# Edits to a minibinder against chromosome 8 open reading frame 82

The target was chromosome 8 open reading frame 82 from Euteleostomi, possibly a single domain of it.

Target sequence: RTAVEVSIFFLPRPDKQFLVFFFKHLRRNETGRYQDDFPYVSLCGHERNFIRCDDRPIVFTHLLPEEHGGRTLLSYCGGGDKLTVTFEAEKLVMFPENGRVYHPAPAQCGGVGLVKSSLAFELSACFEYSSGSKDSHPTHFLWAGQRYALTNELIRLLV

Starting binder sequence: MKKILEKVKKFARLFKIFKEVKQPLDIIIDDDGYRITLKEENGKLILVLRKDPNDKEEILFEFE

Co-folded model of the target and the binder:
């Protein structure tokens, strides 16, 4: 038996092309393999990459600024402008008990993604609550001069 | 071994992202005739190669 120690932090980091490919091929695991424990798979040619994590495989990391009449986008999983969804402020969900924030994600990837903690903290200043109650889900989101009534439709998928 | 390391290092950025959001991430890379499991334990990335269909595991690497 052979054990080799390699630091992952010293590996080259330019493989954004694979990362984009991986997430574009990510979908629910319907292969019959590892299906009880690995809910998602990315199909990369003959290679099947099964993943699991504690929450959602889609992690929103950045808001991309509006450009030339474009919509605000959420970038996910380190994909820059290659892995994005339209920011839908009214569909944000925040759970008061842990501060986690969620947003719609591609349907083939479970339909819901987790907003990274640092971004969720920045957005939390924009949530509006019923008078005097921060122990419940927020009711509105204040964004870009607009007041959005939160639909909370994603809560059903998260509980 | 070098082929296995090449497969592993393309996932490095993914593990970094999931570490930043404090979500333990496990990956099984399954490609005809072998299975590579990547998992994070105690702040280290562990790579396990399994060539045996009877689910015997070999720990090949530990990463920081």
């Amino acid at each position: 038996r052979t054990a080799v120690e390699v630091s992952i932090f010293f590996l080259p980091r330019p493989d954004k092309q694979f990362l984009v490919f991986f997430f574009k091929h990510l979908r629910r695991n319907e292969t019959g393999r590892y299906q009880d424990d690995f809910p998602y798979v990315s199909l990369c040619g003959h290679e099947r990459n099964f993943i699991r994590c504690d929450d959602r495989p889609i992690v929103f990391t950045h808001l991309l600024p509006e450009e030339h009449g474009g919509r605000t986008l959420l970038s996910y999983c380190g994909g820059g402008d290659k892995l994005t969804v339209t920011f839908e402020a009214e569909k944000l969900v925040m759970f008061p008990e842990n501060g986690r924030v969620y947003h719609p994600a591609p349907a083939q990837c479970g339909g819901v993604g987790l907003v990274k903690s640092s971004l969720a903290f920045e957005l939390s200043a924009c949530f509006e609550y019923s008078s005097g109650s921060k122990d419940s889900h927020p009711t509105h989101f204040l964004w870009a001069g607009q007041r959005y009534a939160l639909t909370n439709e994603l809560i059903r998928l998260l509980v | 071994m070098k082929k296995i390391l090449e497969k592993v290092k393309k996932f490095a950025r993914l593990f970094k992202i999931f570490k930043e959001v404090k979500q333990p991430l496990d990956i099984i890379i399954d490609d005809d005739g072998y299975r590579i499991t990547l998992k994070e334990e105690n702040g280290k990335l562990i790579l396990v190669l399994r060539k045996d269909p009877n689910d015997k595991e070999e720990i090949l690497f530990e990463f920081e």

All structures were computer models, and the effects on binding were predicted from their interfaces rather than measured.

Mutant 1. Binder valine 21 was changed to methionine and leucine 25 to tyrosine. Val21, in the helix, lay against target Val59 and Lys116, while Leu25, in the first strand, only grazed the target. Predicted binding worsened, and the starting design remained the current lead. Met21 reached target Val59, Thr61 and Cys77, and Tyr25 met target Ile51, Cys53 and Pro57, hydrogen-bonding to the proline backbone. However, the binder shifted and its Leu14 left target Phe23, suggesting that the added bulk displaced the helix.

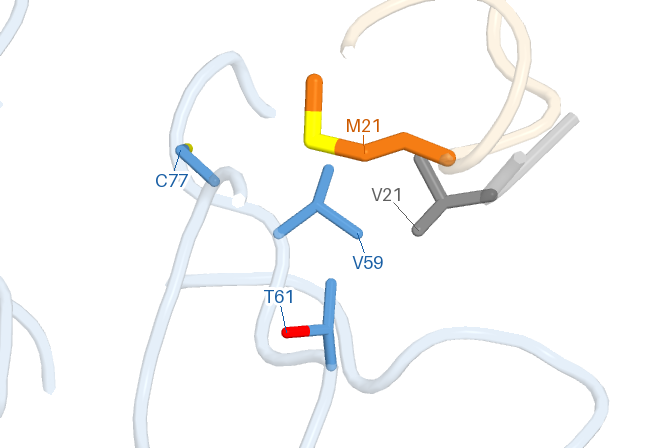
Valine 21 (gray, old binder overlaid on the new pose) to methionine (orange), with target Val59, Thr61 and Cys77 (blue). The close-ups each come from a single predicted structure, whose polar contacts are dashed; a bond that most other predictions lack is treated as absent in the text.

Mutant 2. In the binder helix, lysine 9 was changed to valine and phenylalanine 11 to arginine. Lys9 touched target Leu11, and Phe11 touched target Phe18, Phe22 and Asn49. Modelled binding was on par with that of the current lead, which was retained. Val9 still touched Leu11. Arg11 lost Phe22 but formed a salt bridge with target Glu47 and a hydrogen bond with Asn49, so polar contacts may have offset lost aromatic packing.

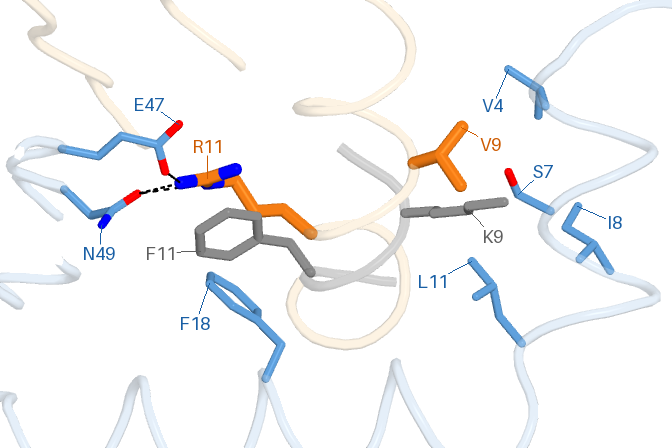
Phenylalanine 11 to arginine and lysine 9 to valine, with target Leu11, Phe18, Glu47 and Asn49.

Mutant 3. Binder arginine 13 was changed to tryptophan and glutamine 23 to phenylalanine. Helical Arg13 rested on target Leu19, and loop residue Gln23 hydrogen-bonded to the backbone of target Asp55 and Arg56. With these edits the binder was predicted to bind less well, and neither was kept. Trp13 stayed on Leu19, while Phe23 contacted target Asp54, Asp55, Arg100 and Leu114. A phenyl ring cannot replace an amide's hydrogen bonds, which may have contributed.

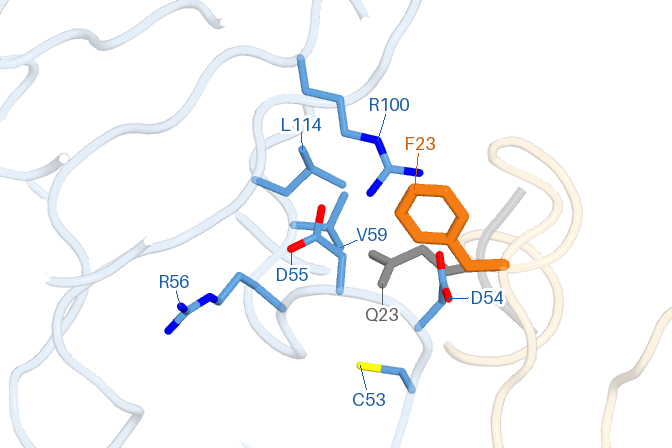
Glutamine 23 to phenylalanine, with target Asp54, Asp55, Arg56, Arg100 and Leu114.

Mutant 4. Binder lysine 9 was changed to aspartate and phenylalanine 63 to glycine. Lys9 touched target Leu11, whereas Phe63, in the fourth strand, had no consistent target contact. The prediction was that binding would be about unchanged, and the current lead stood. Asp9 only brushed target Ile8 and Leu11, and Gly63 found no steady partner. Both positions appeared peripheral in this design.

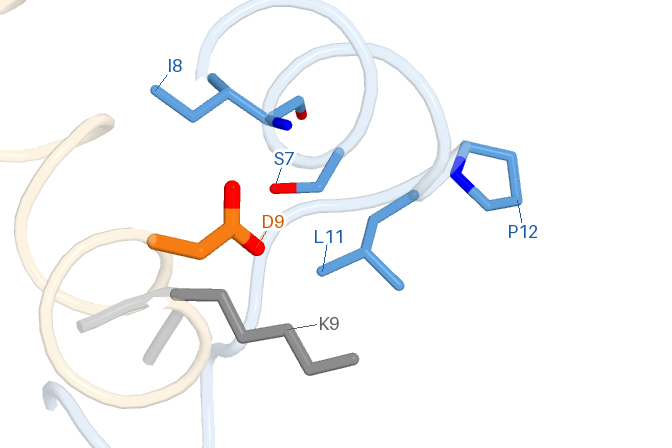
Lysine 9 to aspartate, with target Ile8 and Leu11.

Mutant 5. Binder aspartate 26 was changed to glutamate and phenylalanine 61 to leucine. In the first strand, Asp26 touched target Phe38 and held target Arg52 by backbone pairing and a salt bridge. In the fourth, Phe61 grazed target Glu5. The mutant was expected to bind much as the current lead did and was not adopted. Leu61 met target Val4, and Glu26 reproduced the aspartate's contacts, consistent with either acid suiting Arg52.

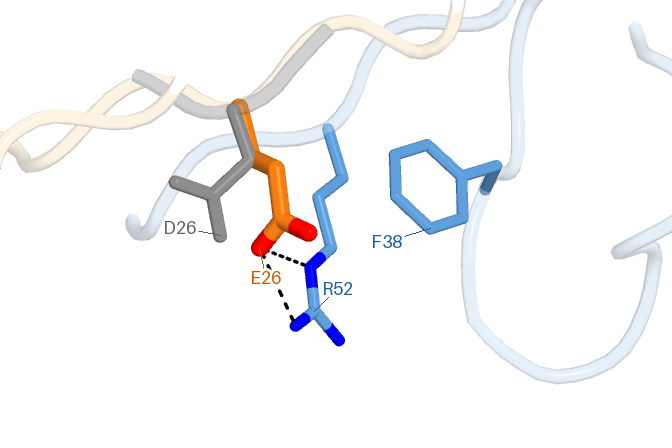
Aspartate 26 to glutamate, with target Phe38 and Arg52.

Mutant 6. Binder valine 21 was changed to alanine and aspartate 26 to glutamate. Val21 contacted target Val59 and Lys116, and Asp26 engaged target Phe38 and Arg52. Per the model, the edits probably enhanced recognition, and this mutant became the current lead. Both positions kept their partners, while binder Lys22 gained a backbone hydrogen bond to target Arg100 and binder Gln23 reached target Leu114. The smaller alanine may have let the adjoining loop settle closer, although neither edit was tested alone.

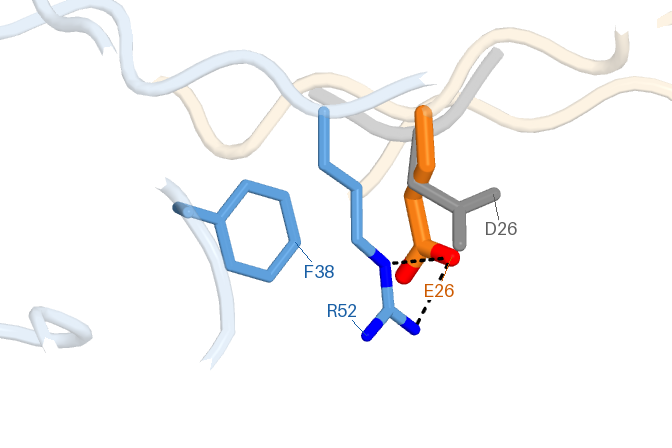
Aspartate 26 to glutamate, beside target Phe38 and Arg52.

Mutant 7. Binder glutamine 23 was changed to tyrosine and isoleucine 28 to glutamate. Gln23 bonded to the backbone of target Asp55 and Arg56, and Ile28, in the first strand, sat among target Tyr34, Phe38 and Phe50. Predicted binding worsened greatly, and the edits were discarded. The binder could not be placed reliably, so its new contacts were unknown. A charge in an aromatic cluster and loss of the glutamine amide were both plausible causes.

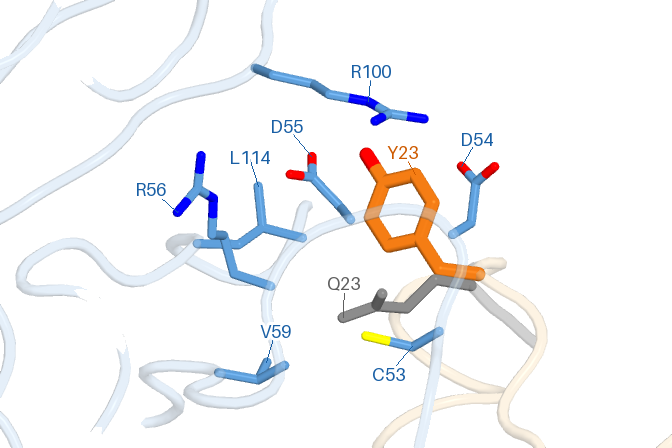
Glutamine 23 to tyrosine, with target Cys53, Asp55, Arg56 and Leu114.

Mutant 8. Binder leucine 60 was changed to isoleucine and glutamate 64 to asparagine. Leu60, in the fourth strand, paired with the backbone of target Val4, and terminal Glu64 touched target Phe9. Computed binding was better than that of the current lead, and both edits were carried forward. Ile60 touched target Arg1 and paired with target Thr2 and Val4, while Asn64 hydrogen-bonded to target Glu5 and the Val6 backbone. Binder Glu62 also paired with Val4. More extensive backbone pairing with the target's N-terminal segment was the likely benefit.

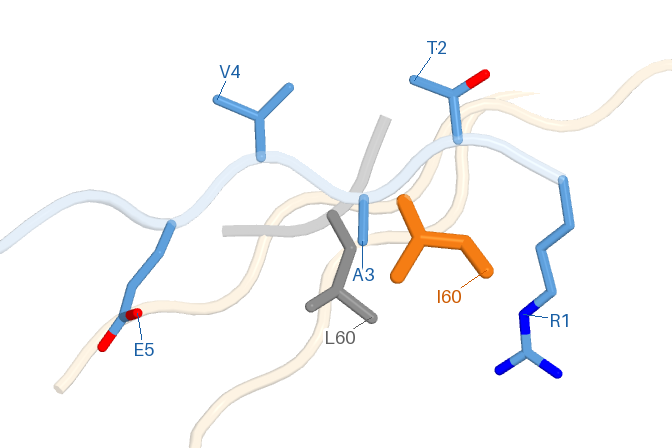
Leucine 60 to isoleucine, with target Arg1 through Glu5.

Mutant 9. Binder arginine 13 was changed to glutamine and isoleucine 60 to threonine. Arg13 lay on target Leu19, and Ile60 engaged target Arg1, Thr2 and Val4. With these edits in place, the modelled binder bound about equally well, so the current lead was kept. Gln13 added target Pro14 and Asp15, hydrogen-bonding to the latter's backbone. Thr60 lost Arg1 but preserved the backbone pairing, which perhaps mattered more than the side chain.

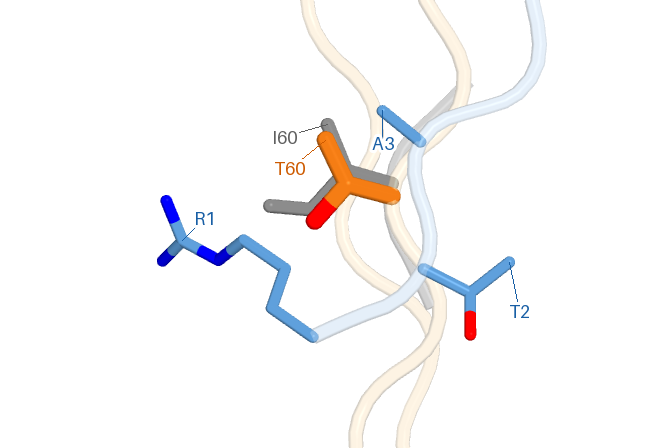
Isoleucine 60 to threonine, with target Arg1, Thr2 and Ala3.

Mutant 10. Binder arginine 13, on target Leu19, was again changed to glutamine, and isoleucine 60, beside target Arg1, Thr2 and Val4, to lysine. The edits were predicted to leave binding roughly unchanged and were not retained. Gln13 behaved as before, while Lys60 touched target Glu5 and paired with target Val4 and Val6. The target's N-terminal segment seemed able to pair in more than one way.

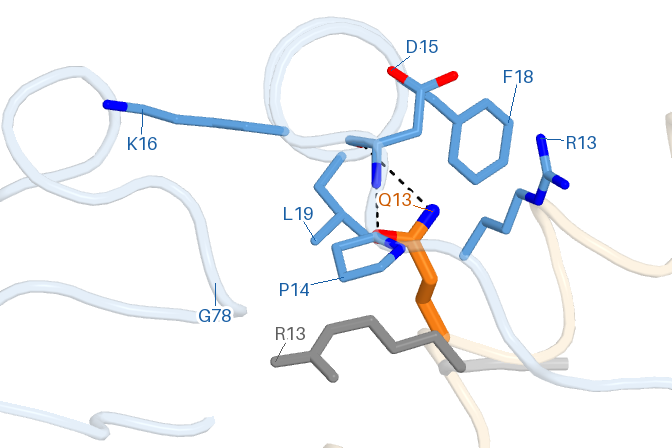
Arginine 13 to glutamine, with target Pro14, Asp15 and Leu19.

Mutant 11. Binder aspartate 31 and isoleucine 60 were each changed to threonine. Asp31, in the first strand, lay against the like-charged target Glu47, and Ile60 ran along the target's N terminus. The mutant was expected to bind about as well as the current lead, which stayed. Thr31 still touched Glu47, and Thr60 kept its backbone bonds and met target Ala3. Removing the charge brought no evident gain, so any repulsion may have been mild.

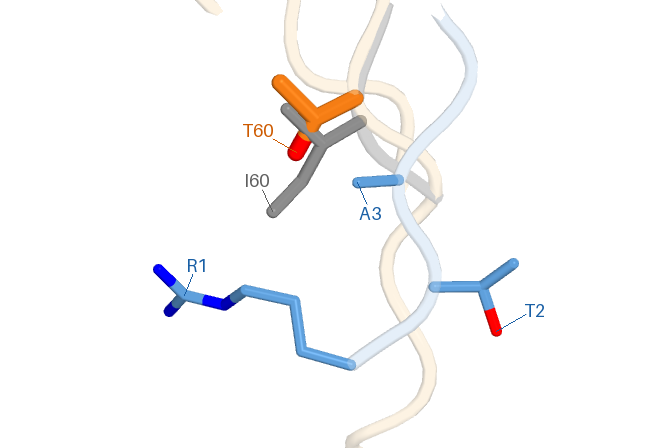
Isoleucine 60 to threonine, beside target Arg1, Thr2 and Ala3.

Mutant 12. Binder valine 8 was changed to isoleucine and isoleucine 29 to leucine. Helical Val8 touched target Ile8, and Ile29, in the first strand, touched target Glu47. Per the model, the edits probably impaired recognition, and they were dropped. Binder residue 8 lost steady contact, Leu29 only skimmed target Arg48 and Asn49, and binder Pro24 lost its backbone bond to target Asp54. Because both edits conserved hydrophobicity, side-chain shape was the likelier cause.

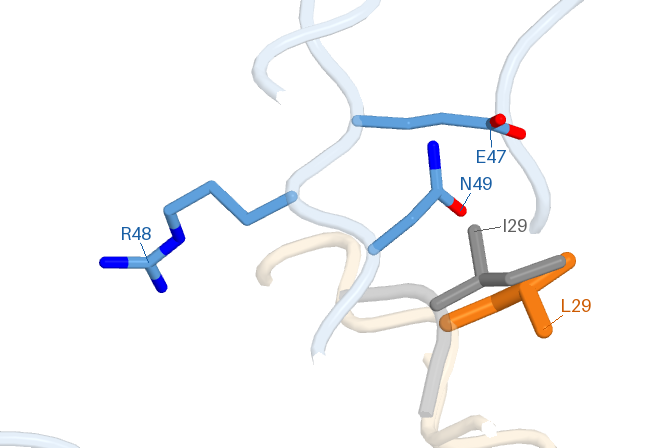
Isoleucine 29 to leucine, with target Glu47, Arg48 and Asn49.

Mutant 13. In the binder's first strand, isoleucine 27 was changed to leucine and isoleucine 29 to histidine. The isoleucines contacted target Ile51 and Glu47, respectively. Predicted binding worsened, leaving the current lead in place. Both contacts survived and His29 hydrogen-bonded to target Asn49, but the helix contacts rearranged, with binder Phe11 and Phe18 losing target Phe22 and Val59, respectively. Removing two β-branched residues, which favor strand conformations, may have disturbed the strand and its packing.

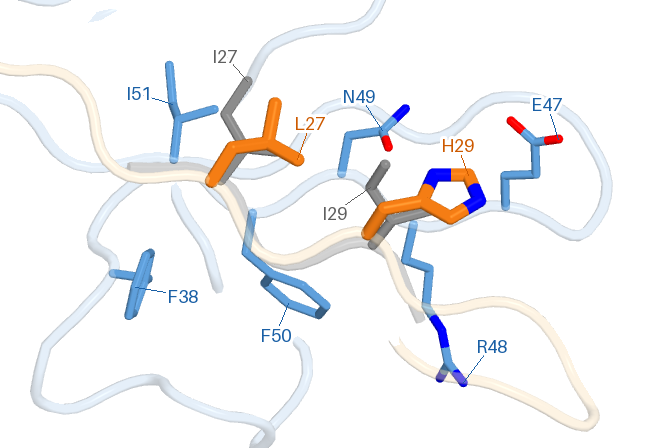
Isoleucine 27 to leucine and isoleucine 29 to histidine, with target Glu47, Asn49 and Ile51.

Mutant 14. Binder glutamate 26 was returned to aspartate, and isoleucine 28 was changed to leucine. Glu26 engaged target Phe38 and Arg52, and Ile28 engaged target Tyr34, Phe38 and Phe50. Modelled binding was worse than that of the current lead, and the edits were set aside. Asp26 kept Arg52 but lost Phe38, while Leu28 kept all its partners. The shorter acid or the altered branching could have been responsible, and the two effects were not separated.

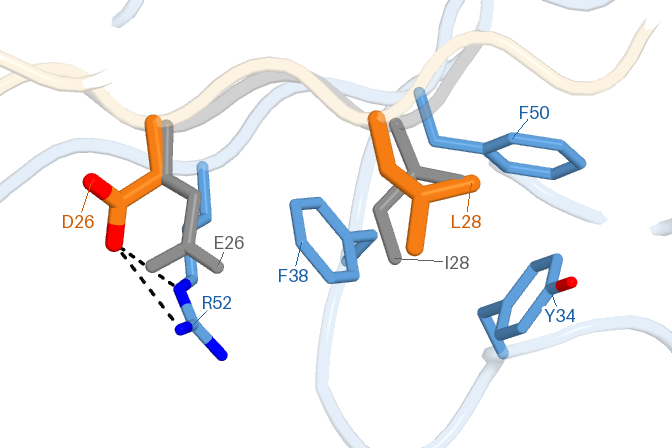
Isoleucine 28 to leucine and glutamate 26 to aspartate, with target Tyr34, Phe38, Phe50 and Arg52.

Mutant 15. Binder glutamate 20 was changed to leucine and isoleucine 27 to lysine. Helical Glu20 formed a salt bridge with target Lys116, and Ile27 rested on target Ile51. With these edits the binder was predicted to bind far less well, and the current lead was retained. No dependable arrangement of the complex emerged. Placing a charge at a hydrophobic contact, removing the salt bridge, or both could have explained this.

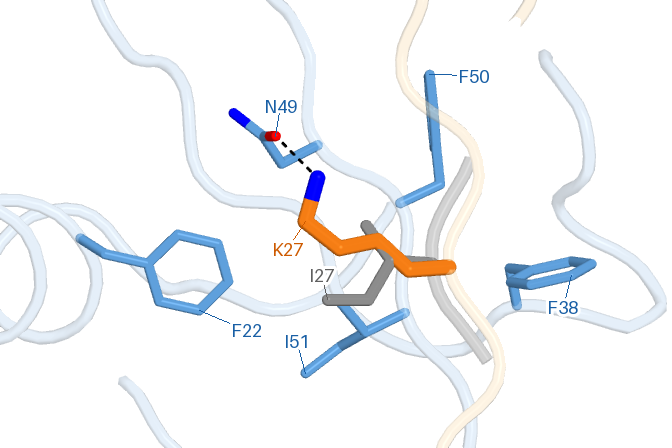
Isoleucine 27 to lysine, with target Phe22, Phe50 and Ile51.

Mutant 16. Binder phenylalanine 18 was changed to tyrosine and isoleucine 27 to valine. The helical phenylalanine lay against target Cys53, Pro57 and Val59, and Ile27 against target Ile51. Little change in binding was predicted, and neither edit was adopted. Both residues kept these partners, and Tyr18 added a hydrogen bond to the Pro57 backbone. Conserving the aromatic ring and the β-branch apparently sufficed.

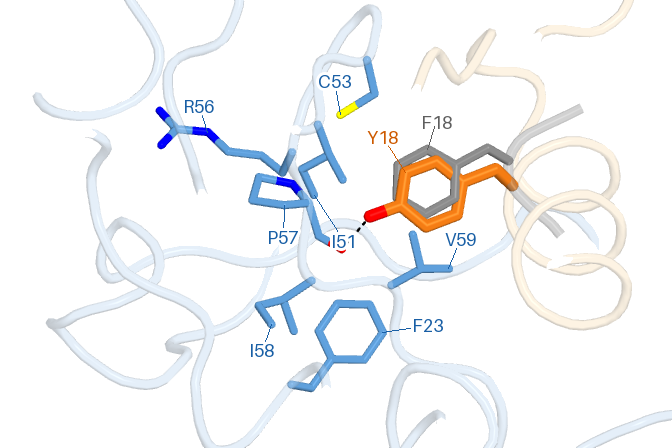
Phenylalanine 18 to tyrosine, with target Cys53, Pro57 and Val59.

Mutant 17. Binder leucine 14 was changed to isoleucine and proline 24 to glycine. Helical Leu14 touched target Leu19 and Phe23, and loop residue Pro24 paired with the backbone of target Asp54. The mutant was expected to bind more tightly than the current lead and replaced it. Ile14 additionally reached target Phe22, Gly24 made a further backbone hydrogen bond to Asp54, and binder Glu20 paired with target Ser117. Fuller hydrophobic packing and a more adaptable loop may each have helped.

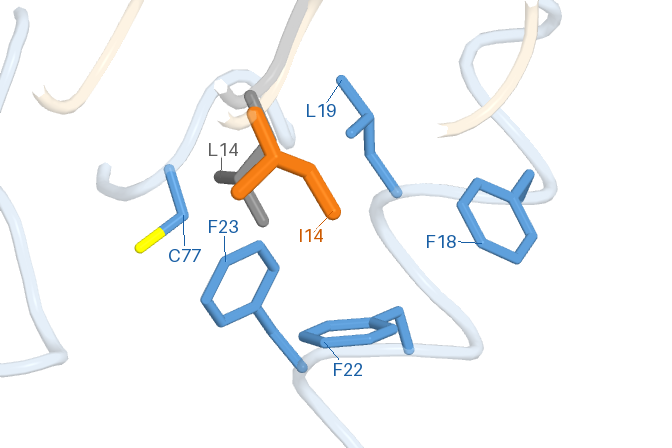
Leucine 14 to isoleucine, with target Leu19, Phe22 and Phe23.

Mutant 17 was the best design overall, carrying Ile14, Ala21, Gly24, Glu26, Ile60 and Asn64. Its interface was modelled with confidence, and its predicted binding was far better than that of the starting design.

Final binder sequence: MKKILEKVKKFARIFKIFKEAKQGLEIIIDDDGYRITLKEENGKLILVLRKDPNDKEEIIFEFN

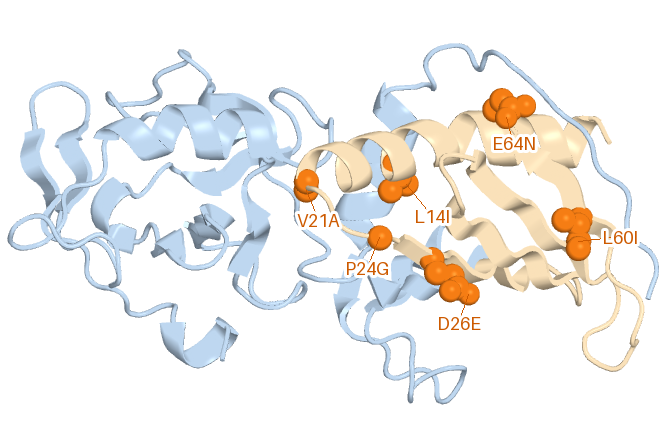
The final complex, with the target pale blue, the binder pale orange and side chains differing from the start as orange spheres.

Overall, the predictions favored a binder whose first strand paired with the target backbone from Arg48 to Arg52. That strand did best with β-branched hydrophobic residues at 27, 28 and 29, with Ile28 among target Tyr34, Phe38 and Phe50. Acids at binder 26 and 30 met target arginines, although 30 was never varied. In the helix, the favored design placed an aliphatic residue at 14 against target Leu19, Phe22 and Phe23, an aromatic ring at 18 against target Cys53, Pro57 and Val59, and a small residue at 21. It also had Gln23 and Gly24 in the loop, and a C-terminal strand paired with the target's N-terminal segment. Binder positions 9 and 60 tolerated varied side chains.

The predictions disfavored charge at binder 27 or 28, added bulk at 21 and 25, aromatic rings at 23 and loss of β-branching from 27 to 29. Because every mutant carried two edits, these preferences for single positions remained inferences.